The target was the heat shock protein HslJ from Pseudoalteromonas.

Target sequence: MALSGCISTGKVDTEALKYSAWQLQSINGQNITQLQSDAGLGEKPIDIRFIDALQVNGFAGCNRFFGEGEIVEGQLKVKNLGMTRKYCGEEIAQVESQLINQLQIGVLLEVNANKLTLKGKPQFSFIKQ

Starting binder: MTLKEIAKKSNPKEYEKDYEPDKTTTEVIFIFEENGKKYKYMAFRYIYPNGEIEYQLVFKKEL

Computed backbone of the complex, before any changes:
């Protein structure tokens, strides 16, 4: 009985992710300049960073987050995710919550040499730093 | 022992730092051995302008 090999359409090179940093470029195709204007995102860029053992940290728009990443069948999930406890307004909180929820639940990850995409709803697209 | 005391004894490895007017936040990982068992701690360390230090635990895990 063949199991589930057809579910994972993209391979994620976990070794290439270690010690990499990715800065948000767009959400659902809306670029950072528009997000700063429309959603009130601050000047500090949203980013995701991978460190040893796929531990993950980053800035989610208002708060930093930190946790243990795993990649299973092309999905990135950040276990035991913790965040700092600032409030920066409802619009930033919504963007932050959308990103963090995807990381906590697990989200299909697409990565190439220069681009990392969280293929959730909304879709977050990052460029390599 | 408090998380602060554990951290002081464990020589934390520091990662990203965030410098803000009201505090400096540092992501830290440290390992502490207790009763023959090793535990990994992941935490935020806050250093306030008055010099006070506070830790917010993210995760504690037995190795």
């Amino acid at each position: 009985m063949a199991l589930s090999g057809c579910i994972s359409t993209g391979k994620v090179d976990t070794e290439a992710l270690k010690y990499s940093a990715w800065q948000l470029q767009s959400i659902n195709g809306q670029n950072i300049t528009q997000l700063q204007s429309d959603a009130g995102l601050g000047e500090k860029p949203i980013d995701i960073r991978f460190i040893d053992a796929l531990q993950v940290n980053g800035f989610a728009g208002c708060n930093r987050f930190f946790g243990e990443g795993e990649i299973v069948e092309g999905q990135l999930k950040v276990k035991n995710l913790g965040m700092t406890r600032k409030y920066c307004g409802e619009e930033i909180a919504q963007v932050e919550s959308q990103l963090i929820n995807q990381l906590q639940i697990g989200v299909l990850l697409e990565v190439n040499a220069n681009k990392l995409t969280l293929k959730g709803k909304p879709q977050f697209s990052f460029i390599k730093q | 022992m408090t998380l602060k005391e554990i951290a002081k004894k464990s020589n934390p490895k520091e990662y990203e730092k965030d410098y803000e007017p009201d505090k400096t936040t540092t992501e830290v990982i440290f390992i502490f051995e207790e009763n023959g068992k090793k535990y990994k701690y992941m935490a935020f360390r806050y250093i306030y302008p008055n010099g006070e230090i506070e830790y917010q635990l993210v995760f504690k895990k037995e190795l």

Nothing was measured at the bench; all structures and effects on binding were predicted by a model.

The first mutant carried Glu20→Gln in the binder's first strand, where the glutamate lay against target Lys86 in a salt bridge. The mutation likely disfavored complex formation, and heavily. The model could no longer place the binder reliably. Glutamine keeps the shape but drops the charge, which may have contributed.

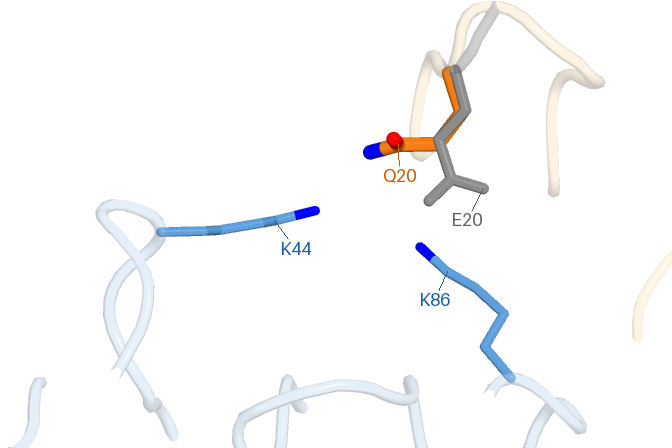
Glu20→Gln near target Lys44 and Lys86, with the old side chain gray, the new one orange and target residues blue. In every panel, a dashed line is a polar contact in that particular model; the text counts only contacts that most of the models share.

Next came Glu27→Tyr with Lys40→Asn. Binder Glu27, in the second strand, hydrogen-bonded to target Asn57, rested on Phe66 and paired with Arg64; binder Lys40, in the third, engaged target Gln55 and Glu68. The predicted outcome was a severely destabilized complex. No dependable pose emerged, and the two mutations' effects could not be separated.

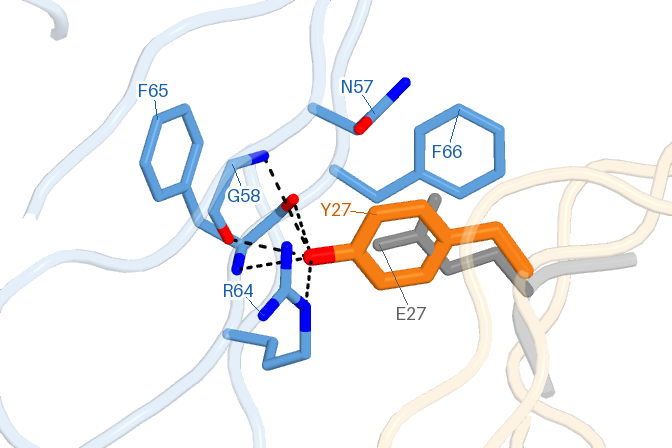
Glu27→Tyr with target Asn57, Arg64 and Phe66.

Glu20→Ile removed the partner of target Lys86, while Phe44→Leu replaced a third-strand ring that covered target Arg64 to Phe66 and Gly82 to Thr84. The model suggested that the pair left affinity far lower than before. The binding mode became uncertain. Leucine may have underfilled that broad patch, though it was not tested alone.

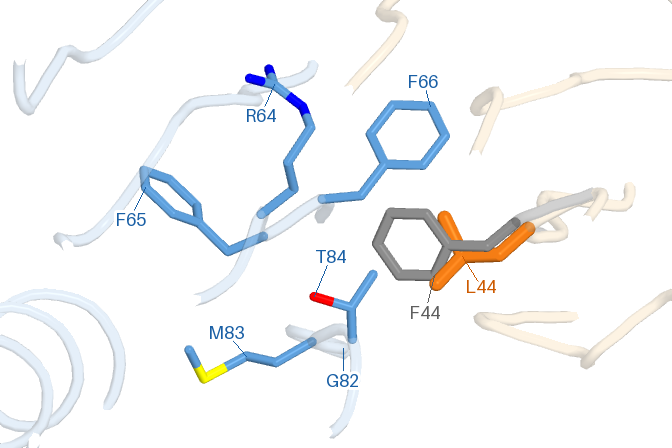
Phe44→Leu overlaid on the parent's pose, with target Arg64 to Phe66 and Gly82 to Thr84.

Glu27→Asn put a shorter, neutral side chain against target Asn57, Arg64 and Phe66. Introducing it gave a predicted decline in binding. The Asn57 hydrogen bond and Phe66 contact survived, and the salt bridge to Arg64 passed to binder Asp18. Binder Glu16 gained contact with target Arg49, while binder Val58 left target Gly82. These exchanges did not clearly explain the decline.

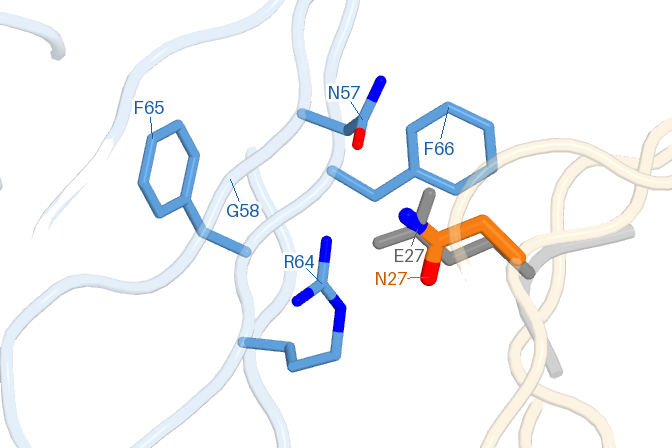
Glu27→Asn with target Asn57, Arg64 and Phe66.

Lys61→Glu reversed a fourth-strand charge that had paired with target Glu68. Once it was made, the modelled interaction was undermined. The two glutamates now sat close together, probably turning attraction into repulsion.

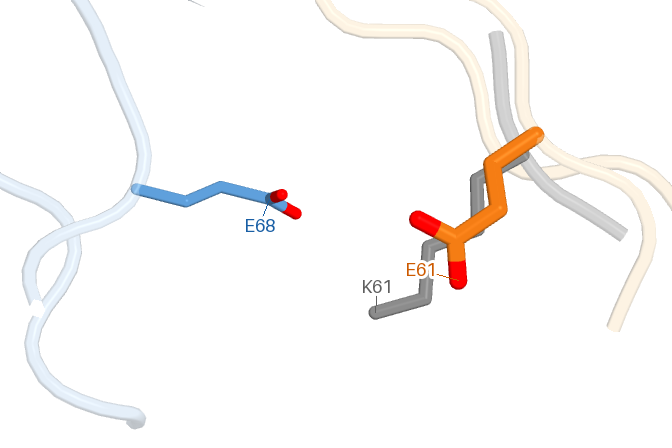
Lys61→Glu with target Glu68.

The Glu20→Leu mutant was built from the parent sequence, exchanging the acid beside target Lys86 for a hydrocarbon. It was predicted to be much the weaker binder. Its placement was unresolved, suggesting that hydrophobic bulk could not stand in for this glutamate.

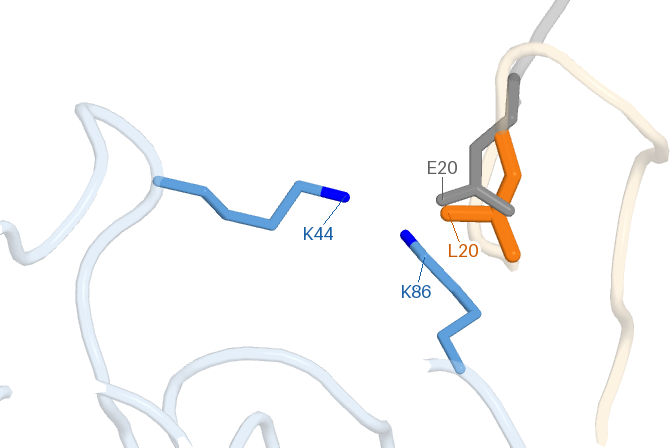
Glu20→Leu overlaid on the parent's pose, with target Lys44 and Lys86.

Tyr15→Leu and Glu20→Pro altered first-strand residues that touched target Ile51 and Lys86, respectively. Together they likely disfavored complex formation by a wide margin. No trustworthy arrangement was found. Proline lacks a backbone NH and may have disturbed the strand, besides removing the charge.

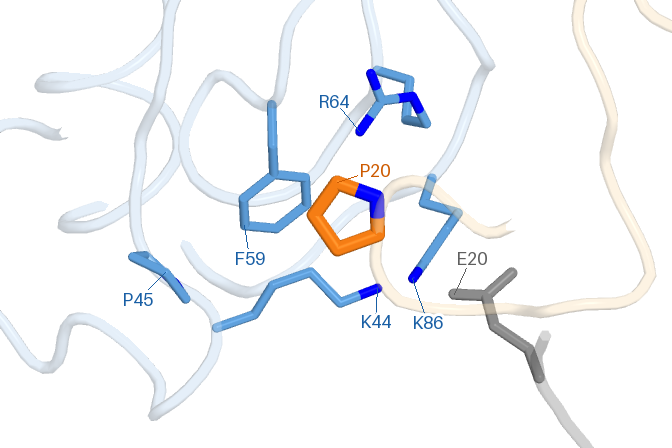
Glu20→Pro overlaid on the parent's pose, with target Lys44, Arg64 and Lys86.

Glu16→Lys came with Glu20→Ala. Binder Glu16 had paired with target Arg49 and leaned on Arg64, while binder Glu20 held target Lys86. The computed outcome was a greatly destabilized complex. The binder had no settled position, plausibly because this basic surface lost two acidic partners and faced an added lysine.

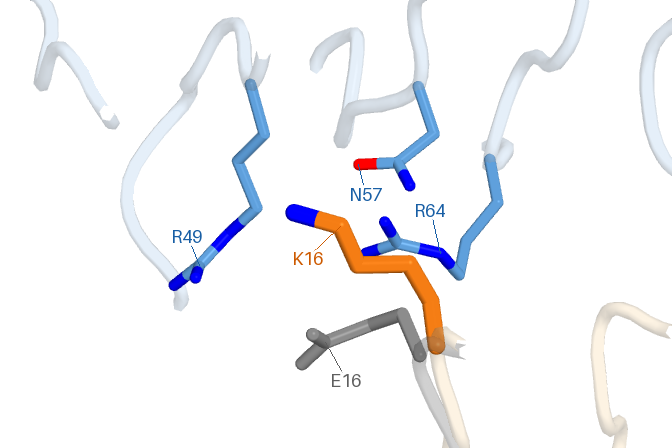
Glu16→Lys overlaid on the parent's pose, with target Arg49, Asn57 and Arg64.

Lys13→Glu, at a first-strand salt bridge to target Asp52, was combined with Glu27→Tyr, facing target Asn57, Arg64 and Phe66. The model put affinity far below that of the parent sequence and offered no credible pose. Repulsion from Asp52 or crowding by the tyrosine could have been responsible.

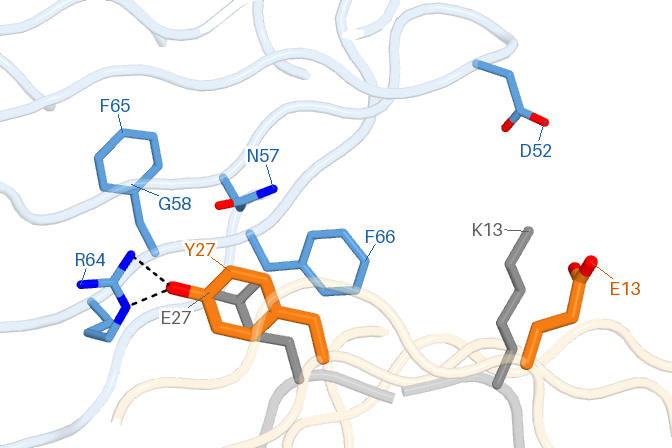
Glu27→Tyr and Lys13→Glu with target Asp52, Asn57, Arg64 and Phe66.

Asp18→Gly deleted a first-strand side chain that paired with target Lys44 and touched Arg64, while Glu27→Asp shortened the acid beside target Asn57, Arg64 and Phe66. Introducing both brought a steep predicted decline in binding. The docking was unreliable. Glycine may have cost both a salt bridge and strand rigidity, but neither mutation was isolated.

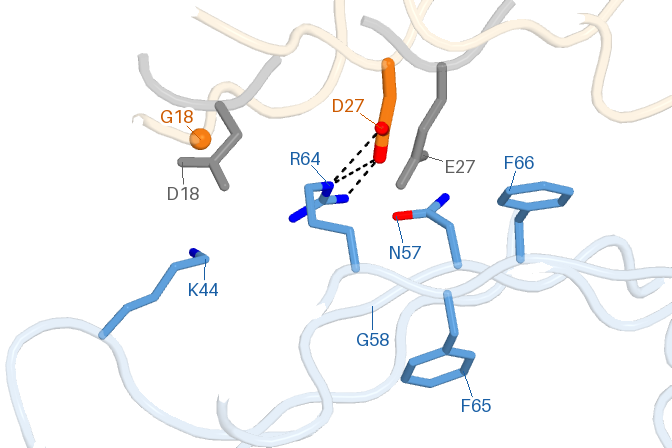
Glu27→Asp and Asp18→Gly with target Lys44, Asn57, Arg64 and Phe66.

Glu27→His, again at target Asn57, Arg64 and Phe66, accompanied Ala43→Asn, at a third-strand residue that only grazed target Phe66. Once these were made, the modelled interaction was badly undermined. The pose was in doubt. A ring might have fitted poorly at position 27, or asparagine might have weakened the strand.

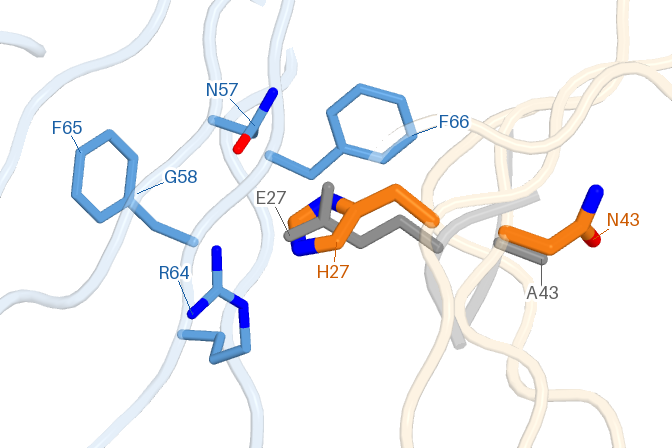
Glu27→His and Ala43→Asn with target Asn57, Arg64 and Phe66.

The Glu16→Gln, Glu20→Ser mutant neutralized the parent sequence's partners for target Arg49 and Lys86. It was predicted to be the weaker binder. Binder Gln16 hydrogen-bonded to target Arg49 and still touched Arg64, binder Ser20 found no lasting contact, and binder Glu27 lost its hydrogen bond to target Asn57. The missing salt bridges probably mattered, but the contacts did not explain why this fared less badly than the single mutations at position 20.

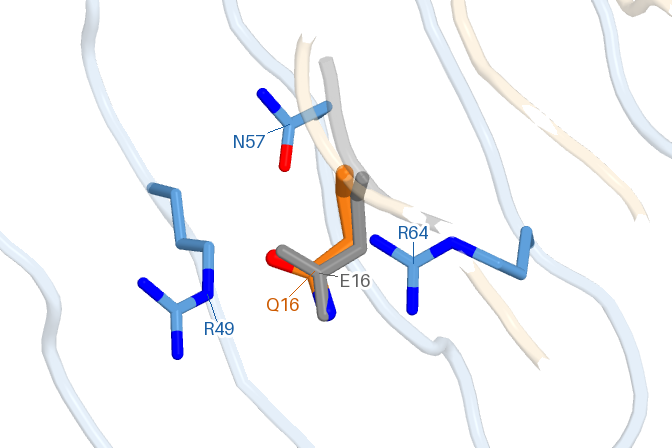
Glu16→Gln with target Arg49, Asn57 and Arg64.

Glu20→Asp shortened the acid reaching target Lys86, and Glu27→Lys reversed the charge paired with target Arg64. The combination likely disfavored complex formation very strongly. No convincing pose remained. A long, positive side chain beside Arg64 was a plausible cause, as was aspartate's shorter reach.

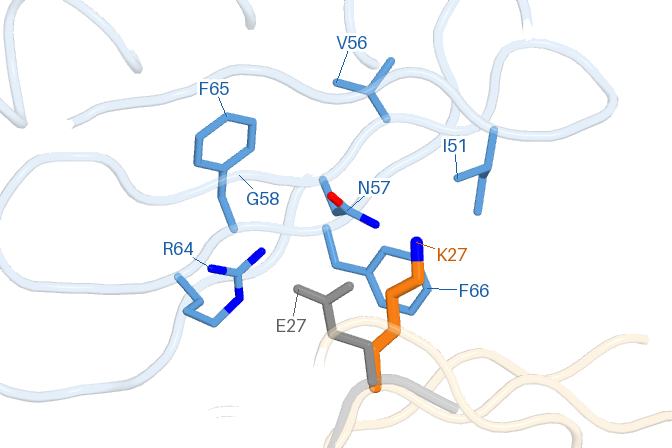
Glu27→Lys overlaid on the parent's pose, with target Asn57, Arg64 and Phe66.

Met42→Tyr replaced a flexible third-strand residue lying over target Phe66 and Gly67. The predicted outcome was a much less stable complex. The tyrosine hydrogen-bonded to target Gln55 and touched Phe66, but no longer Gly67. Binder Lys40 lost its salt bridge to target Glu68, and binder Gln56 came away from target Arg85. The rigid ring seemed to have gained one bond at the expense of the surrounding fit.

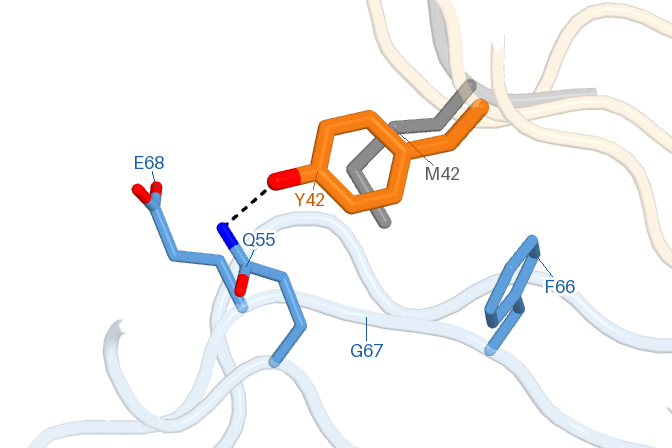
Met42→Tyr with target Gln55, Phe66, Gly67 and Glu68.

Tyr15→Ser removed the ring on target Ile51, while Gln56→Phe replaced a fourth-strand residue that hydrogen-bonded to the backbone of target Met83 and touched Arg85. The model suggested that affinity ended far lower than before, and it could not position the binder with confidence. Serine offers little packing surface and a phenyl ring cannot make that hydrogen bond, so either could have contributed.

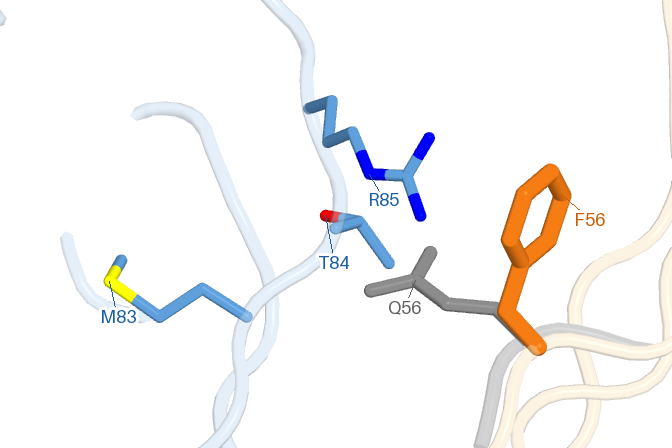
Gln56→Phe overlaid on the parent's pose, with target Met83, Thr84 and Arg85.

Phe44→Glu put an acid where the ring had bridged the target's Phe66 strand and Met83 loop. Introducing it produced a large predicted decline in binding. No reliable binding mode survived, probably because this patch favored a flat, nonpolar partner despite the nearby target Arg64.

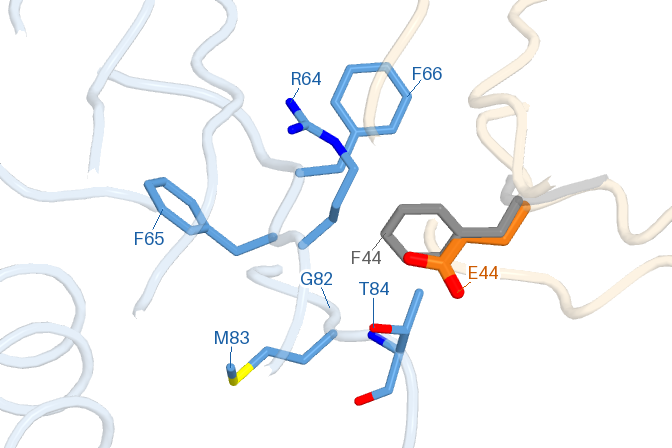
Phe44→Glu overlaid on the parent's pose, with target Arg64 to Phe66 and Gly82 to Thr84.

Glu27→Asp, at target Asn57, Arg64 and Phe66, was paired with Ile29→Leu, a second-strand residue resting on target Phe66. Once both were made, the modelled interaction was strengthened. Binder Asp27 kept the hydrogen bond and salt bridge and lay against Arg64 and Phe66, while binder Leu29 only brushed target Gln55. Binder Asp18 also paired with target Arg64, and binder Val58 left target Gly82. A snugger fit around Arg64 may have helped, though neither mutation could be credited alone. This mutant became the parent sequence.

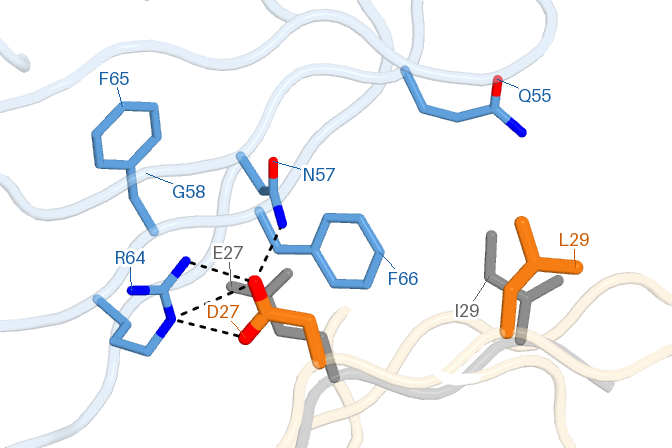
Glu27→Asp and Ile29→Leu with target Gln55, Asn57, Arg64 and Phe66.

The Asp27→Ser mutant was built from that parent sequence, in which the aspartate touched target Asn57, Arg64 and Phe66. It was predicted to be the stronger binder. Serine kept the Asn57 hydrogen bond and Phe66 contact without the salt bridge, and binder Glu16 now reached target Asn57. With binder Asp18 already serving Arg64, a small polar group apparently sufficed and may have eased crowding among the acids. This mutant became the parent sequence.

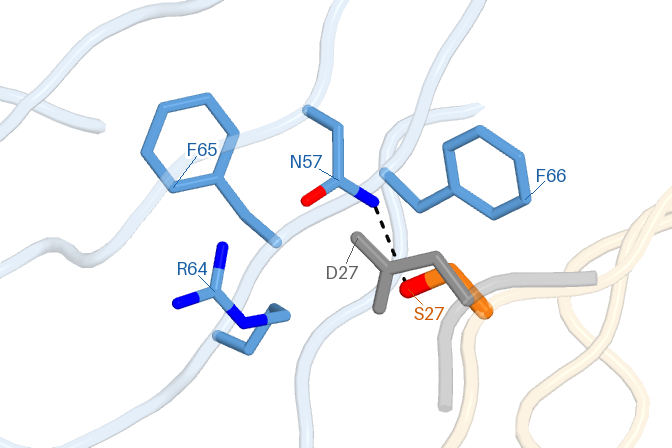
Asp27→Ser with target Asn57, Arg64 and Phe66.

Asp18→Phe replaced the acid paired with target Lys44 and Arg64, and Phe44→Trp enlarged the ring between the target's Phe66 strand and Met83 loop. Together they likely disfavored complex formation severely. The model settled on no clear pose. Lost salt bridges, an oversized ring or both could have been the reason.

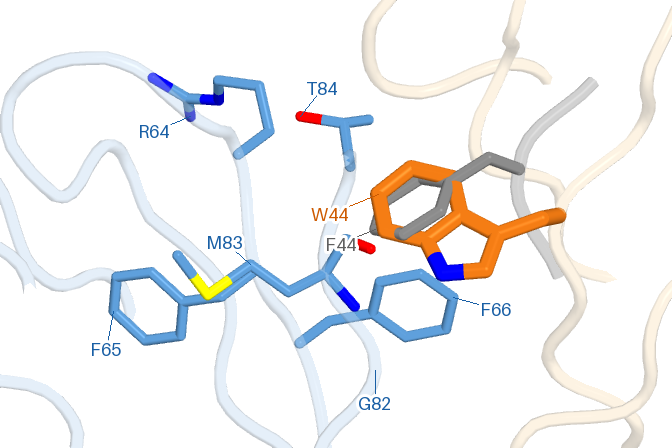
Phe44→Trp with target Arg64 to Phe66 and Gly82 to Thr84.

The best design carried Glu27→Ser and Ile29→Leu relative to the start. It was predicted to bind far better, with a confidently modelled interface.

Final binder: MTLKEIAKKSNPKEYEKDYEPDKTTTSVLFIFEENGKKYKYMAFRYIYPNGEIEYQLVFKKEL

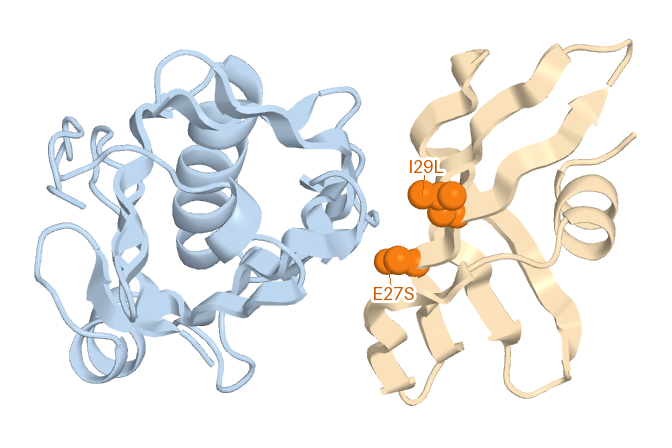
The final complex, with the target pale blue, the binder pale orange and the side chains that differ from the start as orange spheres.

Overall, the predictions favored a nonpolar center over target Phe66 and the Gly82 to Thr84 loop, built from binder Phe44 and a flexible Met42 and flanked by Tyr46 and Val58. Around it, they favored complementary charges: binder Glu16, Asp18 and Glu20 facing target Arg49, Lys44, Arg64 and Lys86, and binder Lys13, Lys40 and Lys61 facing target Asp52 and Glu68. Binder Tyr15 on target Ile51, Phe59 on target Glu68 and Asn80, and Gln56 on the backbone of target Met83 completed the interface, though none was tested alone. At binder position 27, a small hydrogen-bonding partner for target Asn57 did best, specifically serine alongside Leu29.

The predictions argued against replacing binder Glu20, putting a charge at position 44 or tyrosine at 42, and placing an acid opposite target Glu68. Rings or lysine at position 27, other sizes at 44 and loss of Asp18 also looked unfavorable, although that evidence came only from double mutants.